# Minibinder mutants against a B30.2/SPRY domain-containing protein

The target is a B30.2/SPRY domain-containing protein from Percomorphaceae.

Target sequence: MSYLQSVQSSNIHLPPPTKDWTKVSVPPASYEGTVRRAVVQLEETLSKKFNKLVTEAELKRIQKFAVDVTLDPVTAHPKLILSDDGKQVKHGNVKKNLPNIPERFSLEPCVLAKQSFSSGIFYFEVEVKGKTEWDLGVARESITRKGLITLSRGDGYWTIWLRKGNKYEAIDDPSVILPLKSRPQKVGVFVDYEEGLVSFYDVDAAALIYSFTGCSFTEKLFPYFFPGLNYGGKNSAPLIISPVRIN

Starting binder sequence: MDERFRDLPLSPRARRTLEEVDALYQAGDDDPENRARAREIIEEGRAALDDDDEREELVVLFREYQPR

Predicted starting complex, target first:
Amino acid sequence: MSYLQSVQSSNIHLPPPTKDWTKVSVPPASYEGTVRRAVVQLEETLSKKFNKLVTEAELKRIQKFAVDVTLDPVTAHPKLILSDDGKQVKHGNVKKNLPNIPERFSLEPCVLAKQSFSSGIFYFEVEVKGKTEWDLGVARESITRKGLITLSRGDGYWTIWLRKGNKYEAIDDPSVILPLKSRPQKVGVFVDYEEGLVSFYDVDAAALIYSFTGCSFTEKLFPYFFPGLNYGGKNSAPLIISPVRIN
Amino acid sequence: MDERFRDLPLSPRARRTLEEVDALYQAGDDDPENRARAREIIEEGRAALDDDDEREELVVLFREYQPR
């Protein structure tokens, strides 16, 4: 509940003390409506500034939990192209001749990080600049590697996605359309294992995108990446795991 | 057919596969039996495609094509 809602409940409509009804036939609705609109606009401005400050402070706090995340090539679908340093992934046009080992995604063009977590707090950041399609988040160890993915919280995915260049969604149960005003260029992913929390941030805007709450984690969690299909070059920019700036 | 798919250059078989899932989901039920049936439709349609890129597109589109 914001400070502004407390102000609204304090009843902002009121006249000067004033008076008996006597006789002024000033059309009060004209002035009252203007004042009321101005107060509503001020309340909205103050609420936005307060929420921004809170989220900026929270983002600085959670960035101190940053961990090193590197992509695991043994899990990567054969059409994915990973950089040598394990920090970038994109969808390619050529299916590599790679072993179909149990850990590898053989159908869905996805990849996991090498690092996994079964306790504590961790955070990482991913650049999504220039992309029109992607999924990001964390997944439990036991997700399917060989079959169709039904991407859902109930199946062990805690993710948000971009489709069609501008359609953002958190894949909760039920899924939630995210009405983002601007395109995130870098997404922060925060996990608190014991609290059952997975949160997503627009890092440059210092804004919360979405939080999964009340999660029951019982397995290792892996950072999970789908760079989207290439679409003939329209989505060829990579997902980039970026260093986290700690101040 | 869902507007998401109208502009895509789908082969006739891939398009029929998505139309079949769409028809199933237009019945309005979100239950495990319909999800399992939709999965079967997608698996059969994908297996019938010769083009590996179309197979991948069908897989990704299925993620988007959830029951209402």

All structures and binding effects described here are computed predictions, not measurements.

## 1. Mutant R4Q/D52N

The binder mutations R4Q/D52N decrease predicted affinity relative to the starting design, which remains the baseline. In that design, D52 on helix 3 forms a salt bridge with target K79, while the loop residue R4 only grazes target K164. Both mutations replace a charge with a neutral amide. The mutant cannot be placed reliably on the target, so loss of the salt bridge is only a plausible explanation.

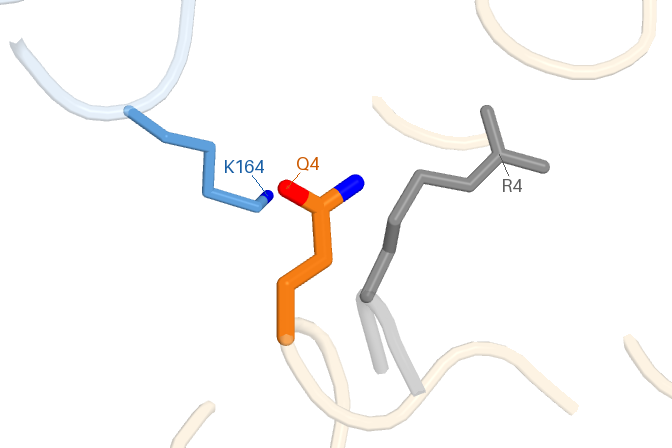
R4Q is overlaid on the baseline pose near target K164, with the old side chain in gray, the new one in orange and the target in blue. Throughout, dashed lines are the polar contacts of just the one model drawn; some don't hold up in repeat predictions, and the text doesn't count them.

## 2. Mutant E43V/V59W

E43V/V59W is strongly disfavored by the calculation. In the baseline, E43 on helix 2 rests against target L148, and V59 on helix 3 sits among target L107, E108 and L148. No dependable binding geometry emerges for the mutant. Tryptophan may be too large for the space between these target loops, although its effect cannot be separated from that of E43V.

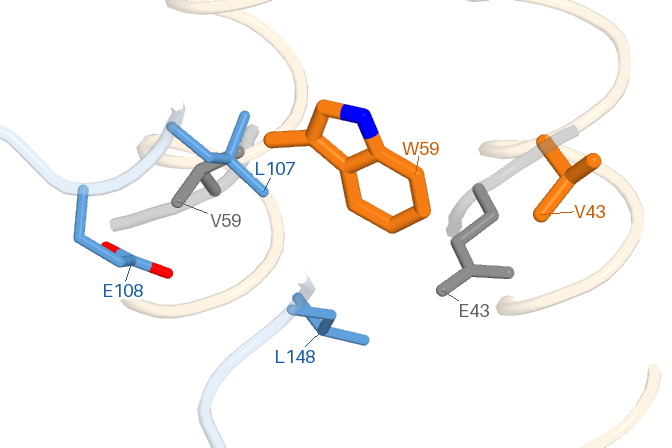
V59W and E43V are shown with target L107, E108 and L148.

## 3. Mutant D52E/E56K

With D52E/E56K, predicted affinity decreases sharply. Both original helix 3 residues form salt bridges with target K79, and E56 also hydrogen-bonds to target H91. D52E keeps its charge, whereas E56K puts a positive charge where the target presents a lysine. Repulsion is a reasonable inference, but the mutant's placement is too uncertain to show it.

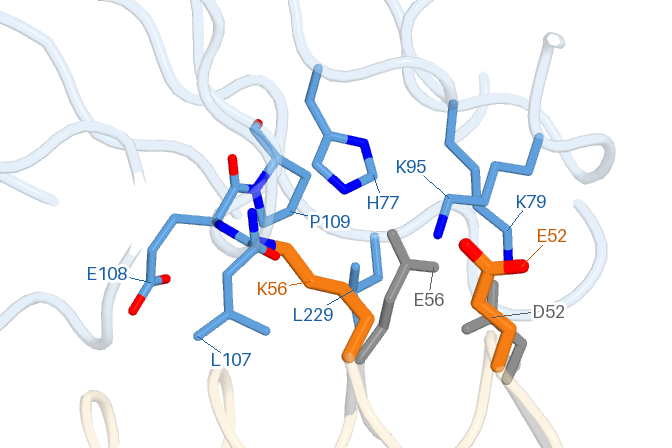
E56K and D52E are overlaid on the baseline pose near target H77, K79, K95 and P109.

## 4. Mutant R4Q/F62D

The calculation strongly disfavors R4Q/F62D. F62 on helix 3 of the baseline lies against target L148, and the mutant's own contacts cannot be assigned. R4Q also appears in the first mutant, where the loss is smaller, which suggests a cost from F62D without isolating it. A short, charged aspartate is generally a poor partner for leucine.

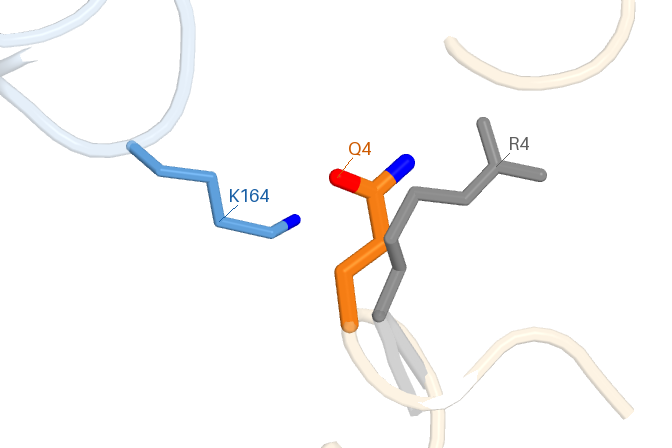
R4Q is overlaid on the baseline pose beside target K164.

## 5. Mutant R35L/E57Q

R35L/E57Q produces a large increase in predicted affinity and becomes the baseline. On helix 2, R35 only brushes target T150, and L35 has no consistent partner. On helix 3, E57 lies against target L229, which Q57 meets more lightly. Elsewhere, binder D2 and R4 gain salt bridges with target K164 and E133, respectively, although R4 also approaches the like-charged target R163 and binder I42 leaves target L148.

Removing a charge beside a leucine may help, as may the engagement of the binder's N-terminal loop. Neither mutation is tested alone, so the gain belongs to the pair.

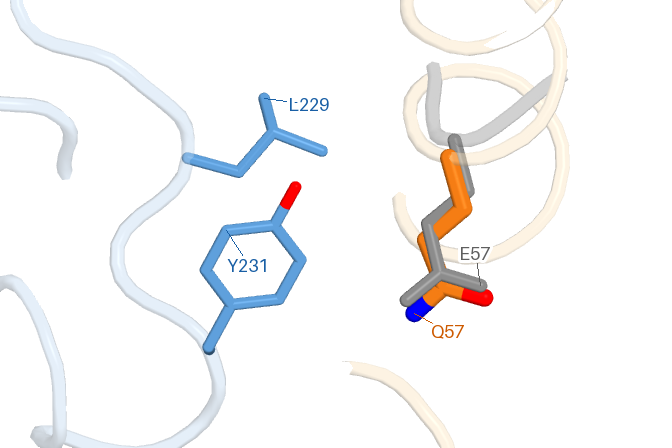
E57Q is shown with target L229 and Y231.

## 6. Mutant F62I/R63Q

Against the new baseline, F62I/R63Q greatly decreases predicted affinity. Binder F62 contacts target L148, while its helix 3 neighbor R63 forms salt bridges with target E108 and D135 and rests on L151 and F226, despite the nearby positive charge of target R163. The mutant has no well-defined pose. Glutamine is shorter and neutral, so losing both salt bridges probably contributes.

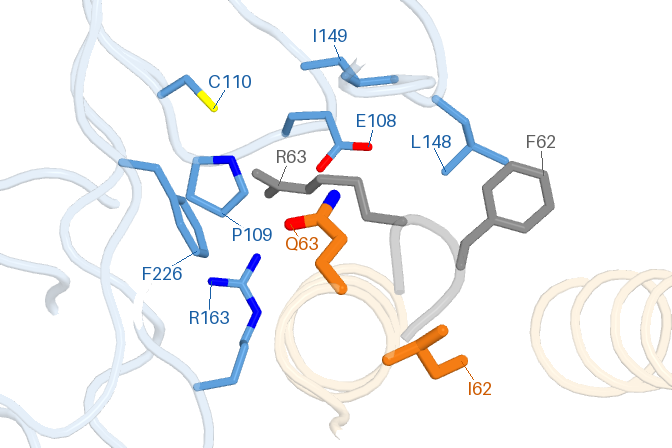
R63Q and F62I are overlaid on the baseline pose near target E108, L148, R163 and F226.

## 7. Mutant V60F/F62V

V60F/F62V is heavily disfavored by the calculation. On helix 3 of the baseline, V60 fits against target F226 and L229, and F62 against target L148. The swap keeps both positions hydrophobic, yet yields no reliable complex. Shape may therefore matter: phenylalanine could crowd position 60, valine could fall short of L148, or both.

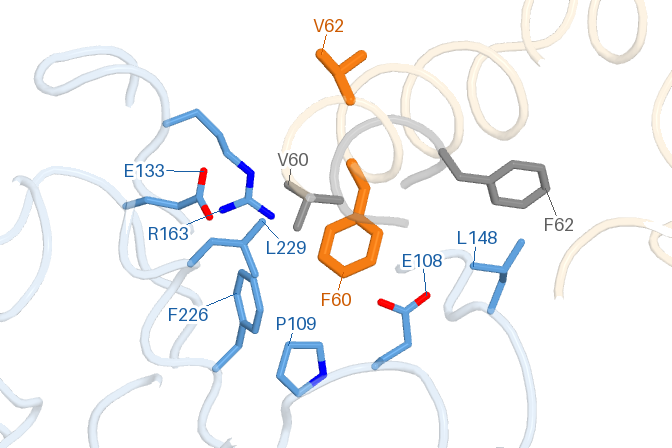
V60F and F62V are shown with target residues including L148, F226 and L229.

## 8. Mutant D7I/L8Y

Predicted affinity decreases steeply for D7I/L8Y. In the baseline's N-terminal loop, D7 forms a salt bridge with target K234, and L8 leans on target Y231. Isoleucine cannot keep the charge pair, and tyrosine may not fit where leucine does. Either could explain the loss, as the mutant's position on the target is unresolved.

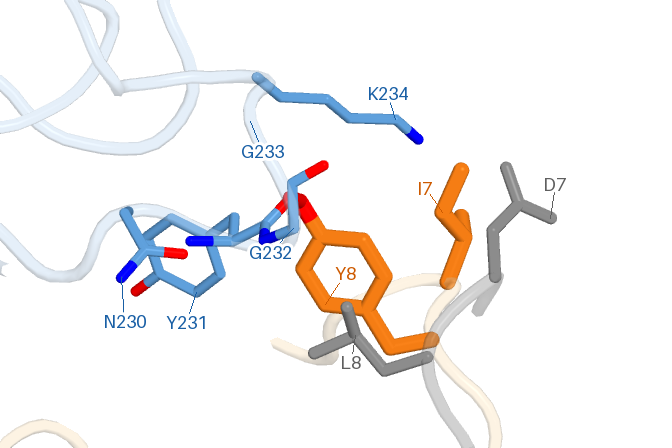
L8Y and D7I are shown with the target segment from N230 to K234.

## 9. Mutant P9E

The single mutation P9E is strongly disfavored by the calculation. The binder's loop residue P9 has no persistent contact with the target, and the mutant cannot be positioned with confidence, so contacts do not explain the result. Proline restricts the backbone and may hold the loop so that D7 and L8 face their partners.

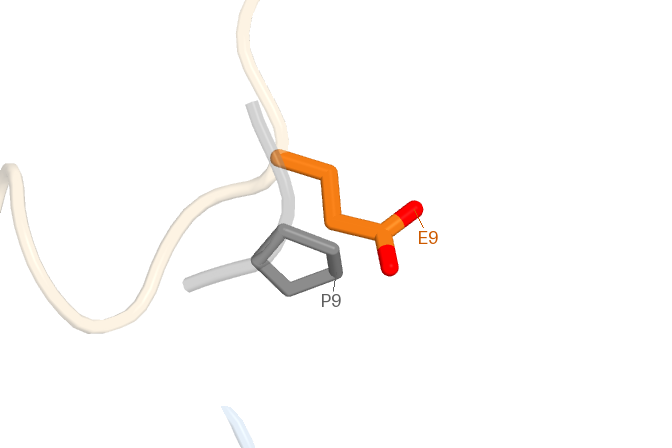
P9E is shown with no target residue close enough to be drawn.

## 10. Mutant V59A

With V59A, predicted affinity increases greatly, and the mutation is carried into the baseline. A59 on helix 3 keeps valine's contacts with target L107 and E108 but no longer reaches L148. Binder V60 gains a contact with target P109, while binder R46 loses one with target L107.

Here the gain can be assigned to a single mutation. The smaller side chain plausibly lets helix 3 settle closer to the target, and alanine also suits a helix better than valine does. Limited space would be consistent with the earlier loss for E43V/V59W.

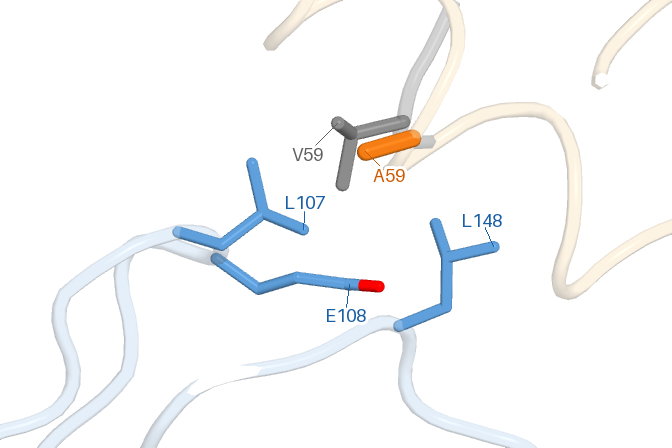
V59A is shown with target L107, E108 and L148.

## 11. Mutant R63I/R68Q

R63I/R68Q brings a large decrease in predicted affinity. On helix 3, I63 touches target E108, I149 and L151, but lacks arginine's salt bridges with E108 and D135 and its packing against W161 and F226. At the binder's C-terminus, Q68 gives up a salt bridge with target E169. Binder D2 and R4 also lose their salt bridges. New contacts, including a hydrogen bond from binder R39 to the backbone of target L148, apparently cannot offset the missing charge pairs.

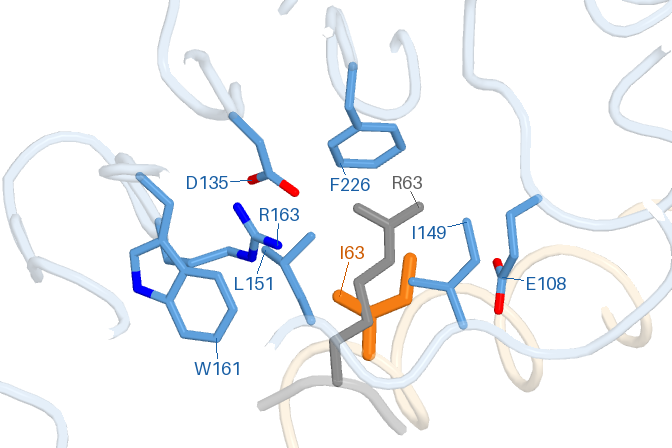
R63I is shown with target residues including E108, D135, W161 and F226.

## 12. Mutant R4K/F62Y

R4K/F62Y leaves predicted affinity essentially unchanged, and the baseline is kept. In the binder loop, K4 preserves the salt bridge with target E133 and the contact with Y231, to which it adds a hydrogen bond. Y62 on helix 3 loses the contact with target L148. Elsewhere, binder Y25 gains a hydrogen bond to target K167, while binder D7 loses its salt bridge with target K234. Such gains and losses may roughly cancel.

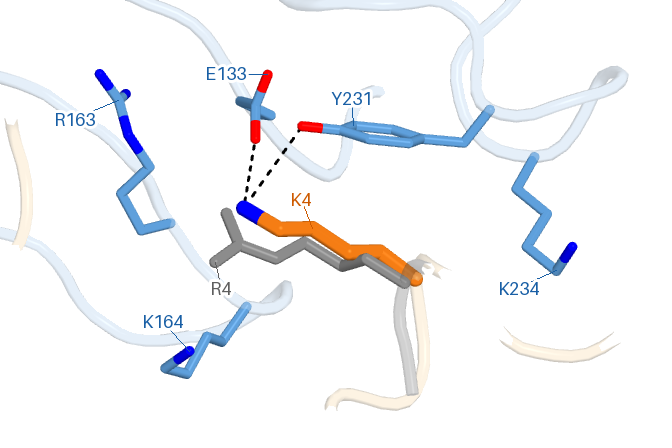
R4K is shown with target E133, R163, K164, Y231 and K234.

## 13. Mutant E56T/A59R

The calculation heavily disfavors E56T/A59R. On helix 3 of the baseline, E56 pairs with target K79, hydrogen-bonds to H91 and lies against P109 and L229. Threonine lacks both its charge and its reach. Arginine at position 59 could in principle pair with target E108, but may not fit where alanine sits. With no trustworthy pose for the mutant, both explanations remain inferences.

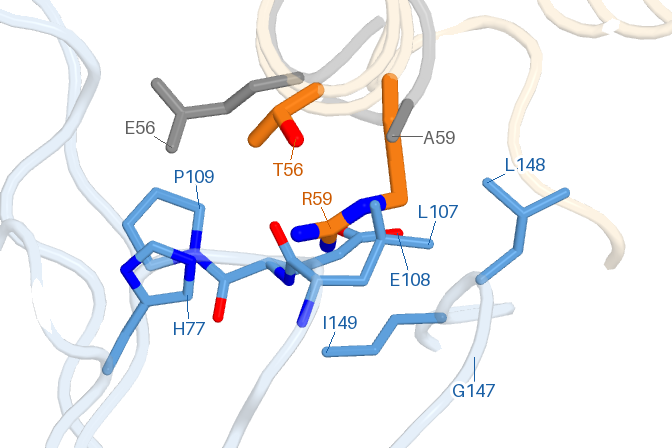
E56T and A59R are overlaid on the baseline pose near target L107, E108, P109 and L148.

## 14. Mutant E3N/F5A

For E3N/F5A, predicted affinity decreases sharply. In the baseline's N-terminal loop, E3 only skims target K234, while F5 rests on target Y231. Neither replacement holds a steady contact, and binder E56 also loses touch with target L229. Removal of the aromatic packing seems the likelier cause, although the mutations are not tested separately.

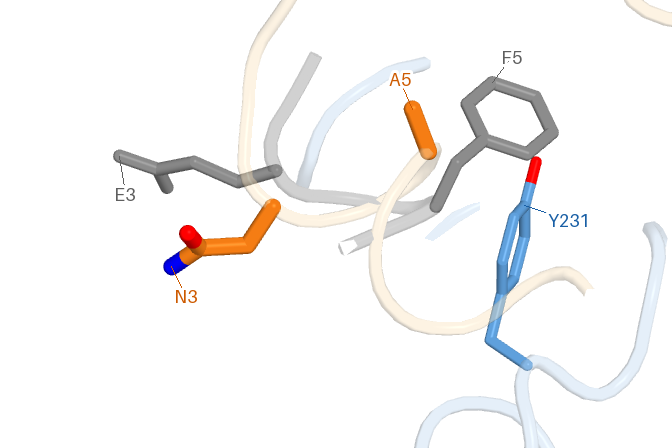
F5A and E3N are shown with target Y231.

## 15. Mutant R46L/F62R

R46L/F62R is favored by the calculation and becomes the baseline. Position 46 on helix 2 and position 62 on helix 3 both contact target L148 before and after, so the contacts alone do not explain the gain. Leucine may offer L148 a better nonpolar partner, while the long aliphatic stem of R62 may stand in for the ring, as a short aspartate could not.

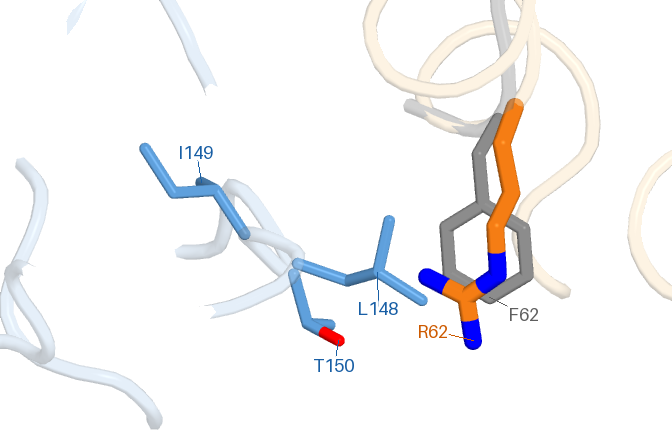
F62R is shown with target L148, I149 and T150.

## Final design and target preferences

The best design carries R35L/R46L/E57Q/V59A/F62R, and its predicted affinity is far higher than that of the starting binder.

Final binder sequence: MDERFRDLPLSPRARRTLEEVDALYQAGDDDPENLARAREIIEEGLAALDDDDEREQLAVLRREYQPR

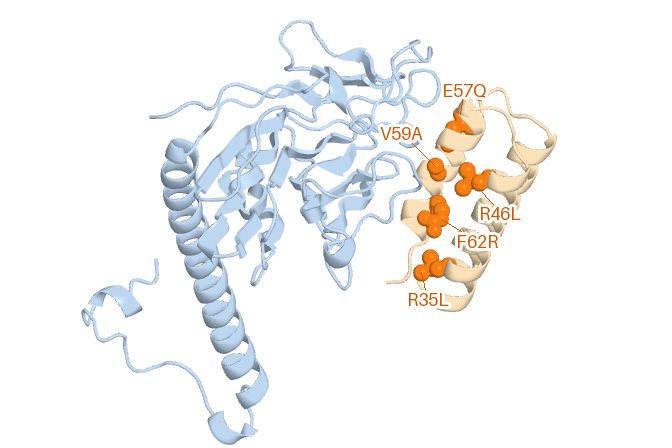
The final complex is shown with the target in pale blue, the binder in pale orange and the side chains that differ from the start as orange spheres.

The predictions favor an interface built on binder helix 3, with matched charges around a compact nonpolar center. Acidic side chains at 52, 53 and 56 meet target K95 and K79, with E56 also bonding to H91. Binder R63 pairs with target E108 and D135, binder E64 with target R163, and the terminal R68 with target E169. In the center, alanine is preferred at 59, and V60 fits against target P109, F226 and L229. Neutral Q57 is favored jointly with L35. Binder L46 and R62 together cover target L148, so position 62 need not be aromatic.

The binder's N-terminal loop supplies another patch. Here the predictions favor hydrophobic F5 and L8 against target Y231, arginine or lysine at 4 for target E133, and proline at 9, with D2 and D7 facing target K164 and K234.

The calculation disfavors mutants that add bulk at 59 or 60, remove the charge at 56 or 63, or disturb this loop's packing and proline, though most of that evidence comes from paired mutations.